# Shaping a Minibinder Against a Bacterial TIR Domain

Our starting design is a 71-residue minibinder that lies across the Toll-interleukin receptor (TIR) domain of a Pseudomonadota protein.

Target: MFLSHSHKDHTLALGFAQLLQDAGCRVYIDWLDGEMPERPNKETAARIQLKIKENDYFVYLATENSSKSRWCPWEIGYADGVKITDRIVIAPTRDRSATYGQEYLGLYRHIDLASDGQLAVFDPNMSNGRYAKTIW

Starting binder: EEIVRRPPDGLGAGPWSRGYYSIEDYAVFRAAEIPDESERARVEATARRRLAKSDNEPTREALREIIASLQ

Predicted structure:
Amino acid sequence: MFLSHSHKDHTLALGFAQLLQDAGCRVYIDWLDGEMPERPNKETAARIQLKIKENDYFVYLATENSSKSRWCPWEIGYADGVKITDRIVIAPTRDRSATYGQEYLGLYRHIDLASDGQLAVFDPNMSNGRYAKTIW
Amino acid sequence: EEIVRRPPDGLGAGPWSRGYYSIEDYAVFRAAEIPDESERARVEATARRRLAKSDNEPTREALREIIASLQ
């Protein structure tokens, strides 16, 4: 799966990627890609698009930082154009003032914790979901 | 296994026995378990920032333990 995130959320993205891998999914993170151009250029955008297409799932880590990113909306727009809707998943996060990933992203599936602490995927507007490890 | 409930406040049972945590708390806890020396400073800095902002005492205690383990 492709993990869309803000680079300002390095530790959070790393830990979240490990949670996804613990649930049985391979995770692509662009700053771990040794073939990524060192500086952003035309090839950077093309490689991101390739990786979005190659990975079955697109997962967006919704944070204050990613909500302010210019890259994340572009990646989401591309993913929505090339994937069926069920393959786009929002990981909402919370701080004292907000839960990120709710408004316009509420049309997509969400991944979050179930009551027992395991990762689960929830269809839009549903409080019931399925364990992530049964989906991938 | 098909039907599970999302916690009402977004907090789920944690690997620590003291309560419930958000998915972003779990992500930080999981990052702290990665045996990658190059990440230790970033993990510690992140844990300290989240400790300063957290109102959830189980989260605060877990973050203090993580910070101590990285010393």

The binder's N-terminal loop runs along target Ala114, Ser115 and Ser127 to Tyr131, held partly by backbone hydrogen bonds. Its first helix covers a largely nonpolar patch around target Phe16, Leu19 and Leu113, while binder Glu24 and Arg30 form salt bridges with target Arg94 and Asp22, respectively. The second helix meets target His10 and Thr11.

All structures and binding outcomes here are computed, not measured. Every swap is in the binder, and each round starts from the best design so far.

## Round 1

Val4→Tyr/Ile23→Lys/Val28→Leu/Arg42→Asp, compared with the starting design, produces much looser predicted binding. No reliable complex emerges, so explanations are tentative. Tyrosine may crowd Val4's place between target Ala114 and Tyr131, while lysine brings charge to the nonpolar patch that Ile23 covers.

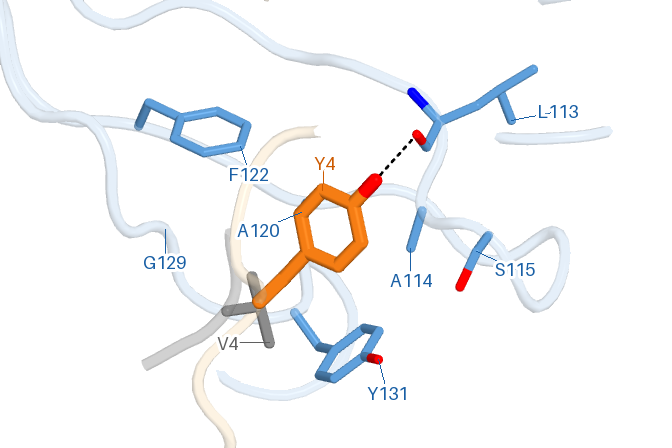
Val4→Tyr near target Ala114, Phe122 and Tyr131, with the old side chain gray, the new one orange and target residues blue. Only one of the repeated predictions is pictured each time, with dashes for its possible hydrogen bonds; a bond that most other predictions lack is treated as absent in the text.

## Round 2

Note that Ala13→Leu/Ser22→Met/Ile23→Val/Arg30→Gln is expected to weaken the complex greatly. Its geometry is again uncertain. Neutral glutamine cannot reproduce Arg30's salt bridge to target Asp22, a plausible cost that we cannot separate from the other swaps.

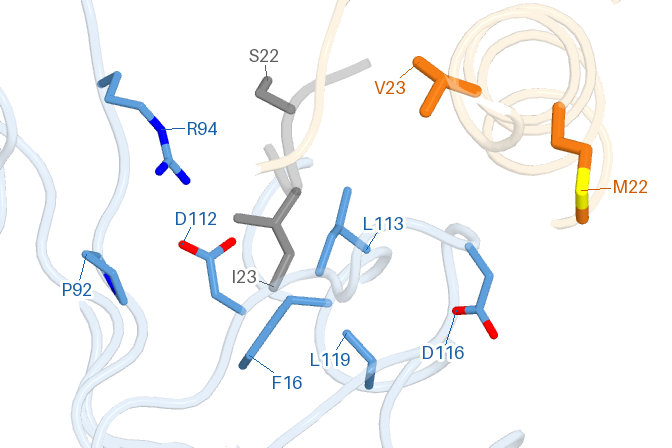
Ile23→Val/Ser22→Met, overlaid on the earlier pose, near target Phe16, Arg94 and Leu113.

## Round 3

For Glu2→Tyr/Arg6→Ile/Tyr26→Met/Ala31→Pro, the predicted consequence is a large loss in binding. The binder finds no dependable placement. Arg6 and Tyr26 had rested on target Phe122 and Leu113, respectively, and proline, lacking a backbone NH, may distort the first helix.

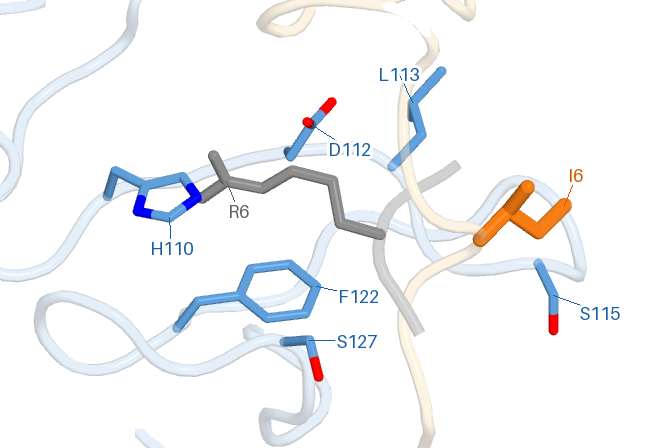
Arg6→Ile near target Asp112, Phe122 and Ser127.

## Round 4

Consider Pro35→Ala/Glu39→Gln. Predicted affinity rises, and both swaps are kept.

Position 35 makes no lasting contact either way. Gln39 still lies against target His10, although binder residues 39 and 42 both lose their hydrogen bonds to it. Farther away, binder Arg5 gains a hydrogen bond to target Asn128, and Arg6 bonds to target His110 and the Met126 backbone. The benefit may therefore be indirect.

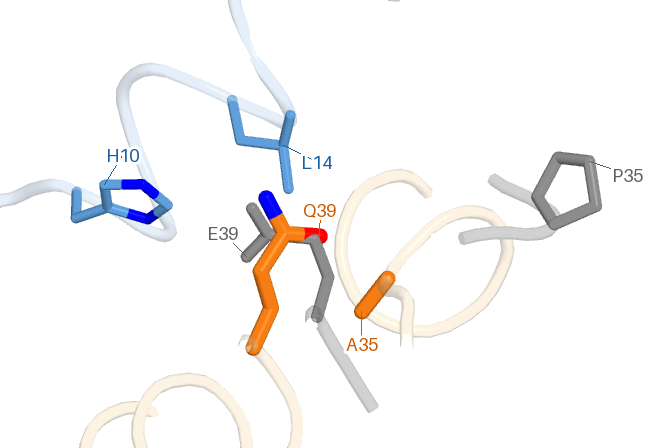
Glu39→Gln/Pro35→Ala with target His10 and Leu14.

## Round 5

Glu1→Gln/Pro7→Ala/Ala27→Met/Lys53→Arg yields tighter predicted binding than the best design so far, and all four swaps carry forward.

Where Ala27 touched target Gly15 and Phe16, the long, flexible methionine reaches a hydrophobic pocket formed by Leu12, Phe16 and Leu61. Ala7 supplies the backbone NH that proline lacks and forms a backbone hydrogen bond with target Leu113. Binder Arg6 also gains a salt bridge to target Asp112, and Ala13 a backbone bond to target Ser115. Together these plausibly outweigh the salt bridges lost at binder positions 1 and 53.

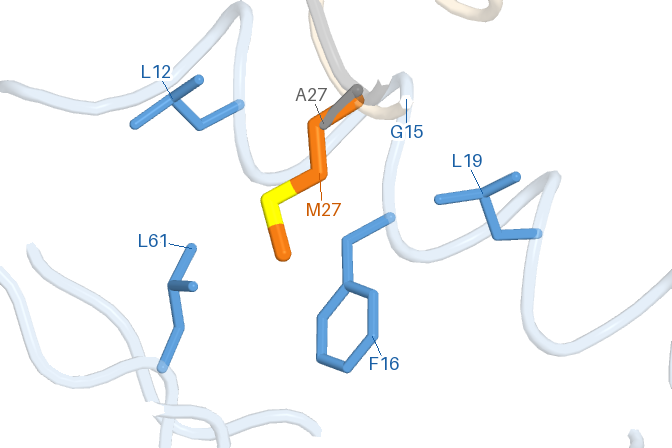
Ala27→Met among target Leu12, Phe16 and Leu61.

## Round 6

Glu2→Gln/Ile3→Leu/Ala7→Ser/Ala35→Leu is expected to weaken the complex sharply. Ser7 preserves the bond to target Leu113, but binder positions 2 and 3 slip from target Tyr131 and Asn128, and Ala13 loses its hold on target Ser115 and Asp116. A loosened loop may contribute.

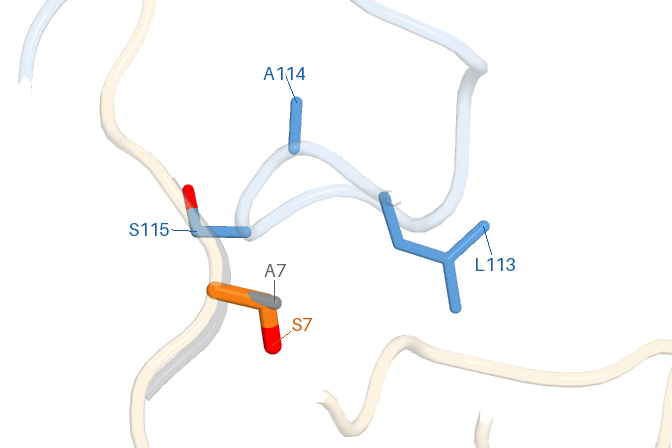
Ala7→Ser beside target Leu113, Ala114 and Ser115.

## Round 7

With Glu2→Leu/Ile3→Leu/Asp9→Gly/Glu24→Arg comes a large predicted loss in binding. Position 24 trades contact with target Thr93 for Leu12 and brings positive charge near target Arg94, which may be unfavorable. Position 2 again leaves target Tyr131. Gly9's new backbone bond to target Arg94 apparently cannot compensate.

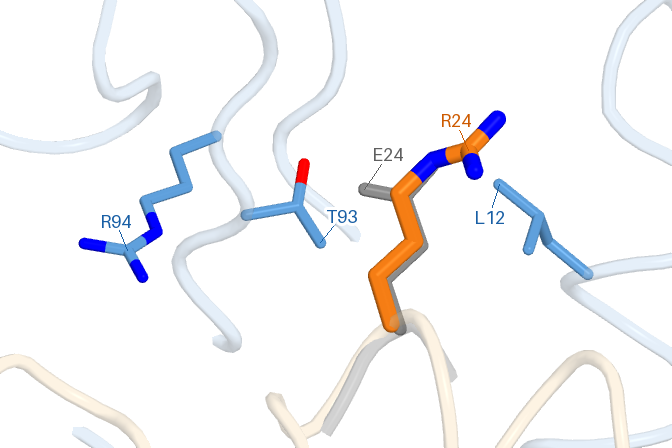
Glu24→Arg near target Leu12, Thr93 and Arg94.

## Round 8

Consider Gly10→Tyr/Met27→Tyr/Arg30→Asn/Ala31→Thr. Predicted affinity falls steeply, leaving no trustworthy arrangement to inspect. A rigid tyrosine ring may not fit the pocket methionine occupies, and short, neutral asparagine cannot replace the salt bridge to target Asp22.

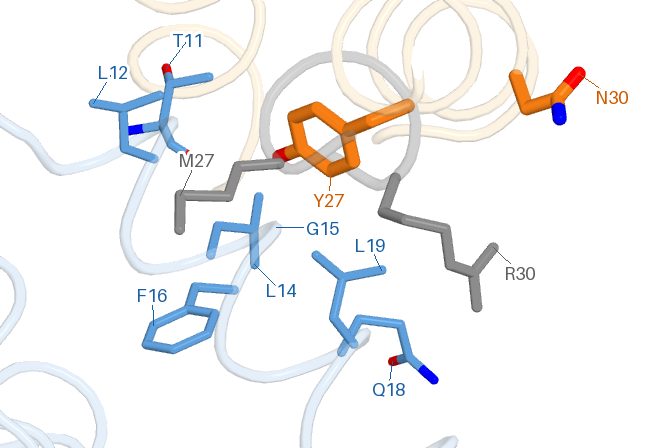
Met27→Tyr/Arg30→Asn, overlaid on the earlier pose, near target Leu12, Phe16 and Gln18.

## Round 9

Glu24→Leu/Val43→Ile produces looser predicted binding than the best design so far. Leu24 adds contact with target Leu12, and Ile43 settles against target Thr11. However, binder Gln39 leaves target His10, and Arg42 loses its backbone bond to target Thr11. The extra bulk may nudge the second helix out of place.

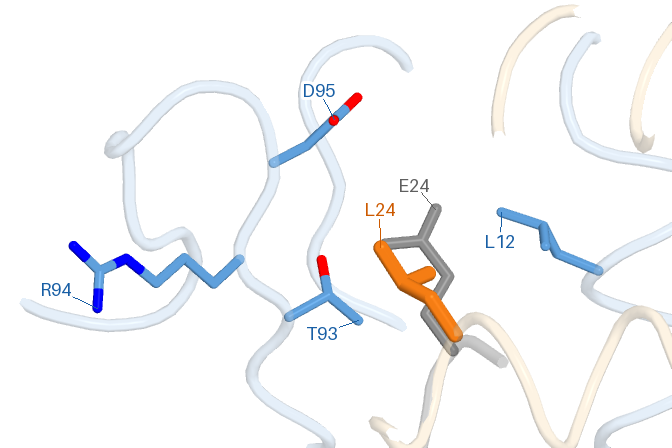
Glu24→Leu near target Leu12, Thr93 and Arg94.

## Round 10

Note that Glu24→Met/Met27→Lys/Ser54→Ile/Asp55→Phe is expected to weaken the complex severely. With no credible pose, we reason from chemistry: lysine would put a charge in the hydrophobic pocket, and phenylalanine cannot keep Asp55's salt bridge to target Arg96.

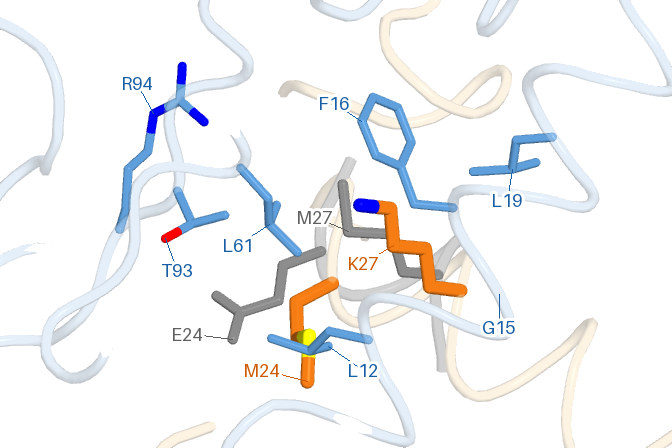
Met27→Lys/Glu24→Met, overlaid on the earlier pose, near target Phe16, Leu61 and Thr93.

## Round 11

For Arg5→Ala/Ile23→Tyr, the prediction is little difference in binding, and the pair is not kept. Ala5 retains the bond to target Ser115, which needs only backbone atoms. Tyr23 adds contacts with target Phe16 and Pro92 and a hydrogen bond to the Ile111 backbone. Losses elsewhere, including binder Tyr26's contact with target Leu19, may offset these.

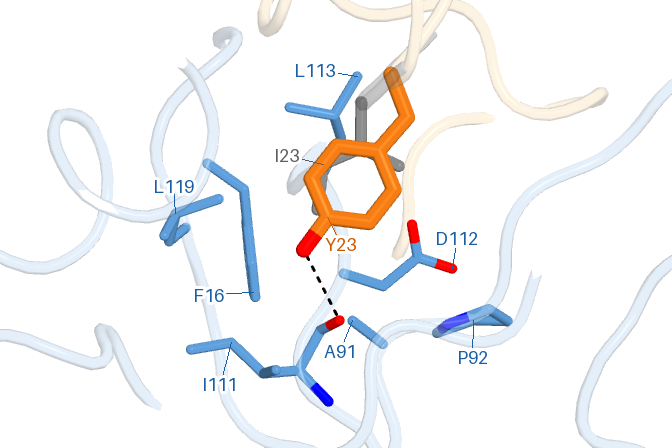
Ile23→Tyr among target Phe16, Pro92, Ile111 and Leu113.

## Round 12

Consider Glu24→Asp/Ala31→Arg. Predicted affinity drops sharply, and the binder's placement becomes uncertain. Aspartate only shortens the acid beside target Thr93. Arginine is the likelier problem, since it must fit where a small alanine nestles against target Thr11 and Leu14.

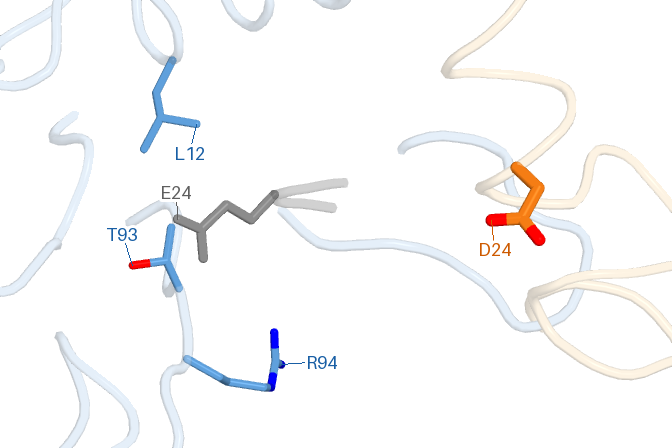
Glu24→Asp, overlaid on the earlier pose, near target Leu12, Thr93 and Arg94.

## Round 13

Glu2→Gln/Ile23→Met/Glu24→Phe/Gln39→Ile gives far looser predicted binding. No convincing complex forms. The swaps alter contacts with target Tyr131, Leu113, Thr93 and His10 at once. Phenylalanine may be too bulky at position 24, but the cause is unresolved.

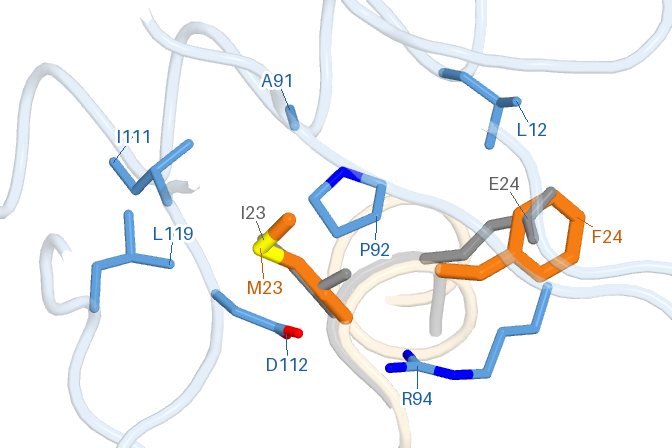
Ile23→Met/Glu24→Phe near target Leu12, Pro92 and Arg94.

## Round 14

Gln1→Asn/Ala13→Met/Ile23→Met/Arg50→Val is expected to leave the complex about as strong, and is set aside. Met23 trades target Leu119 for Ala91 and Pro92, Met13 keeps alanine's contacts, and Asn1 lets go of target Arg130. Methionine at 23 thus seems unlikely to explain the previous round alone.

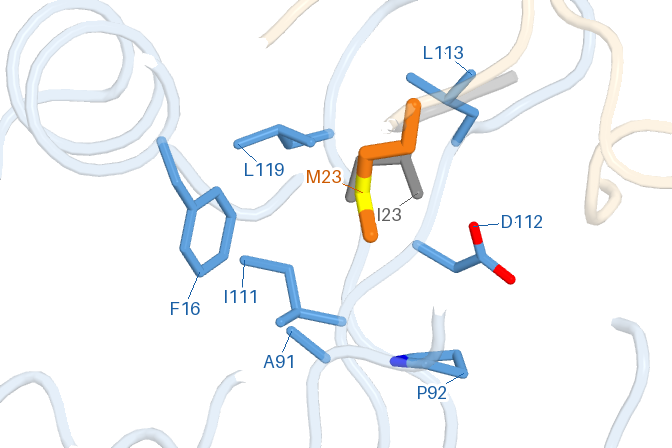
Ile23→Met among target Ala91, Pro92, Leu113 and Leu119.

## Round 15

Ala13→Met/Glu24→Ile brings no clear difference in predicted binding, so neither swap carries forward. Met13 again preserves the backbone bond to target Ser115. Ile24 touches target Leu12 and Thr93, as leucine did, suggesting that position 24 can do without its charge.

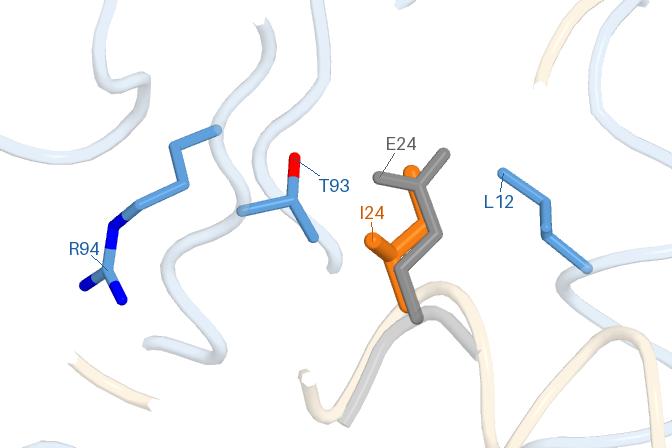
Glu24→Ile near target Leu12, Thr93 and Arg94.

## Round 16

Consider Met27→Val/Arg53→Asp. Predicted affinity is much lower. Valine still touches target Leu12 and Phe16 but falls short of Leu61, and binder Ile23 loses target Leu119. Asp53 actually adds contacts with target Asp95 and Arg96, though it sets like charges together at Asp95. An underfilled pocket is a plausible, unproven cause.

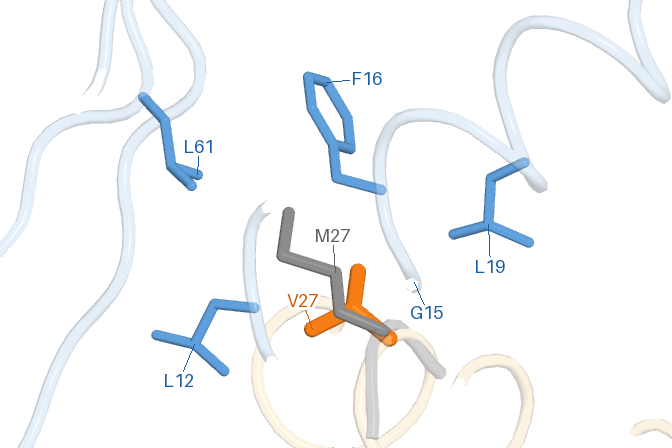
Met27→Val among target Leu12, Phe16 and Leu61.

## Round 17

Val4→Ile/Arg5→Glu/Ile23→Ala/Glu24→Asp produces roughly equivalent predicted binding and is not adopted. Ile4 adds target Ala120, Glu5 keeps the backbone bond to target Ser115, and Ala23 gives up target Leu119. Asp24 bonds to the target Arg94 backbone. Its acceptance here points toward Ala31→Arg as the trouble in round 12.

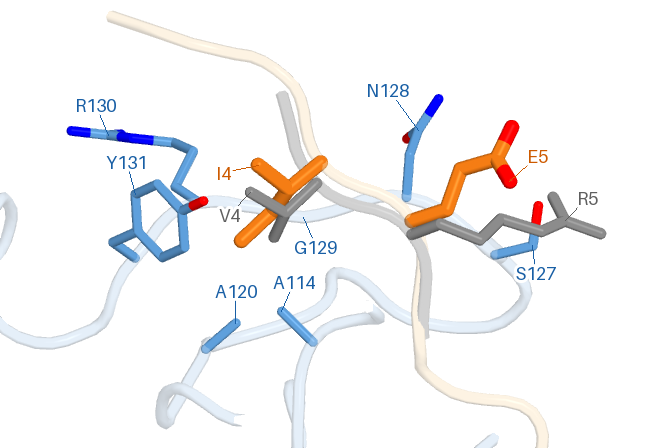
Val4→Ile/Arg5→Glu near target Ala114, Ala120 and Tyr131.

## Round 18

Note that Ile3→Val/Ala13→Gly/Trp16→Phe/Arg50→Phe is expected to strengthen the complex, and all four swaps are kept.

Arg50 only grazed target Arg94, whereas Phe50 rests on target Leu12, beside the pocket holding binder Met27. Covering that nonpolar side chain is a plausible benefit, though no swap is tested alone. Val3 stays on target Asn128, Gly13 keeps the bond to target Ser115 while losing Asp116, and position 16 remains without steady contact.

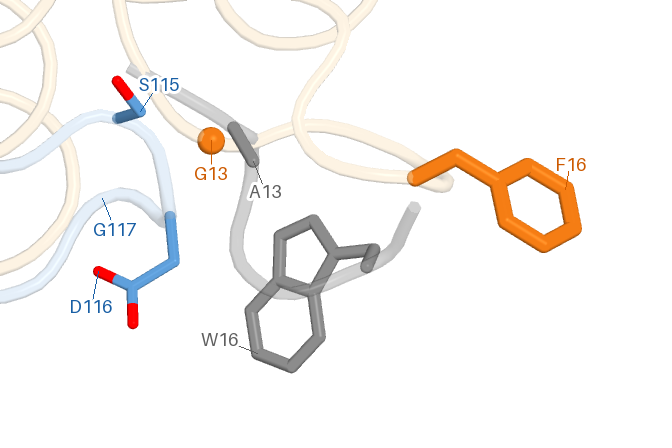
Ala13→Gly/Trp16→Phe with target Ser115, Asp116 and Gly117.

## What this target wants

The best design overall combines rounds 4, 5 and 18. It has a confidently modelled interface and is predicted to bind far better than the start.

Final binder: QEVVRRAPDGLGGGPFSRGYYSIEDYMVFRAAEIADESQRARVEATARRFLARSDNEPTREALREIIASLQ

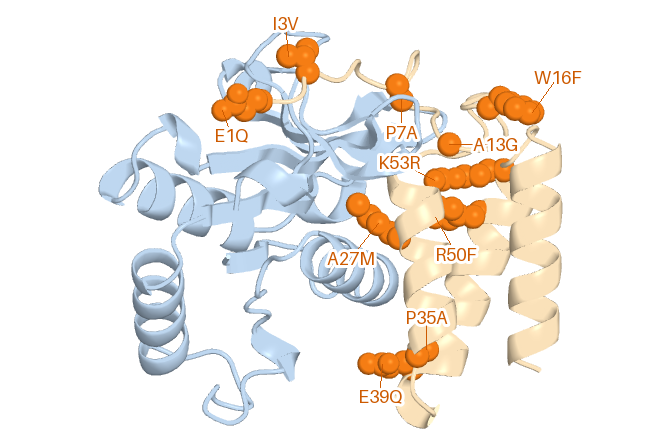
The final complex, with the target pale blue, the binder pale orange and side chains changed from the start as orange spheres.

The predictions favor a loop that pairs its backbone with target Leu113, Ser115, Ser127 and Gly129. In the binder, that means an available NH at position 7, with valine or isoleucine at 4 and arginine at 6 to meet target Asp112. Designs that replace binder Glu2 all fare poorly, though always alongside other swaps.

On the helices, the favored binder has flexible, nonpolar Met27 reaching target Leu61, Phe50 covering target Leu12, Tyr26 against target Leu19 and Leu113, and Arg30 paired with target Asp22. Small Ala31 and polar Gln39, Arg42 and Thr46 suit the surface around target His10 and Thr11. Binder positions 5, 13 and 23 accept varied side chains without clear gain, and 24 accepts either acid or isoleucine.

Since swaps came in groups, the cautions are inferences. The predictions argue against short, charged or aromatic replacements for binder Met27, bulk or proline at 31, positive charge at 23 or 24, and giving up Arg30.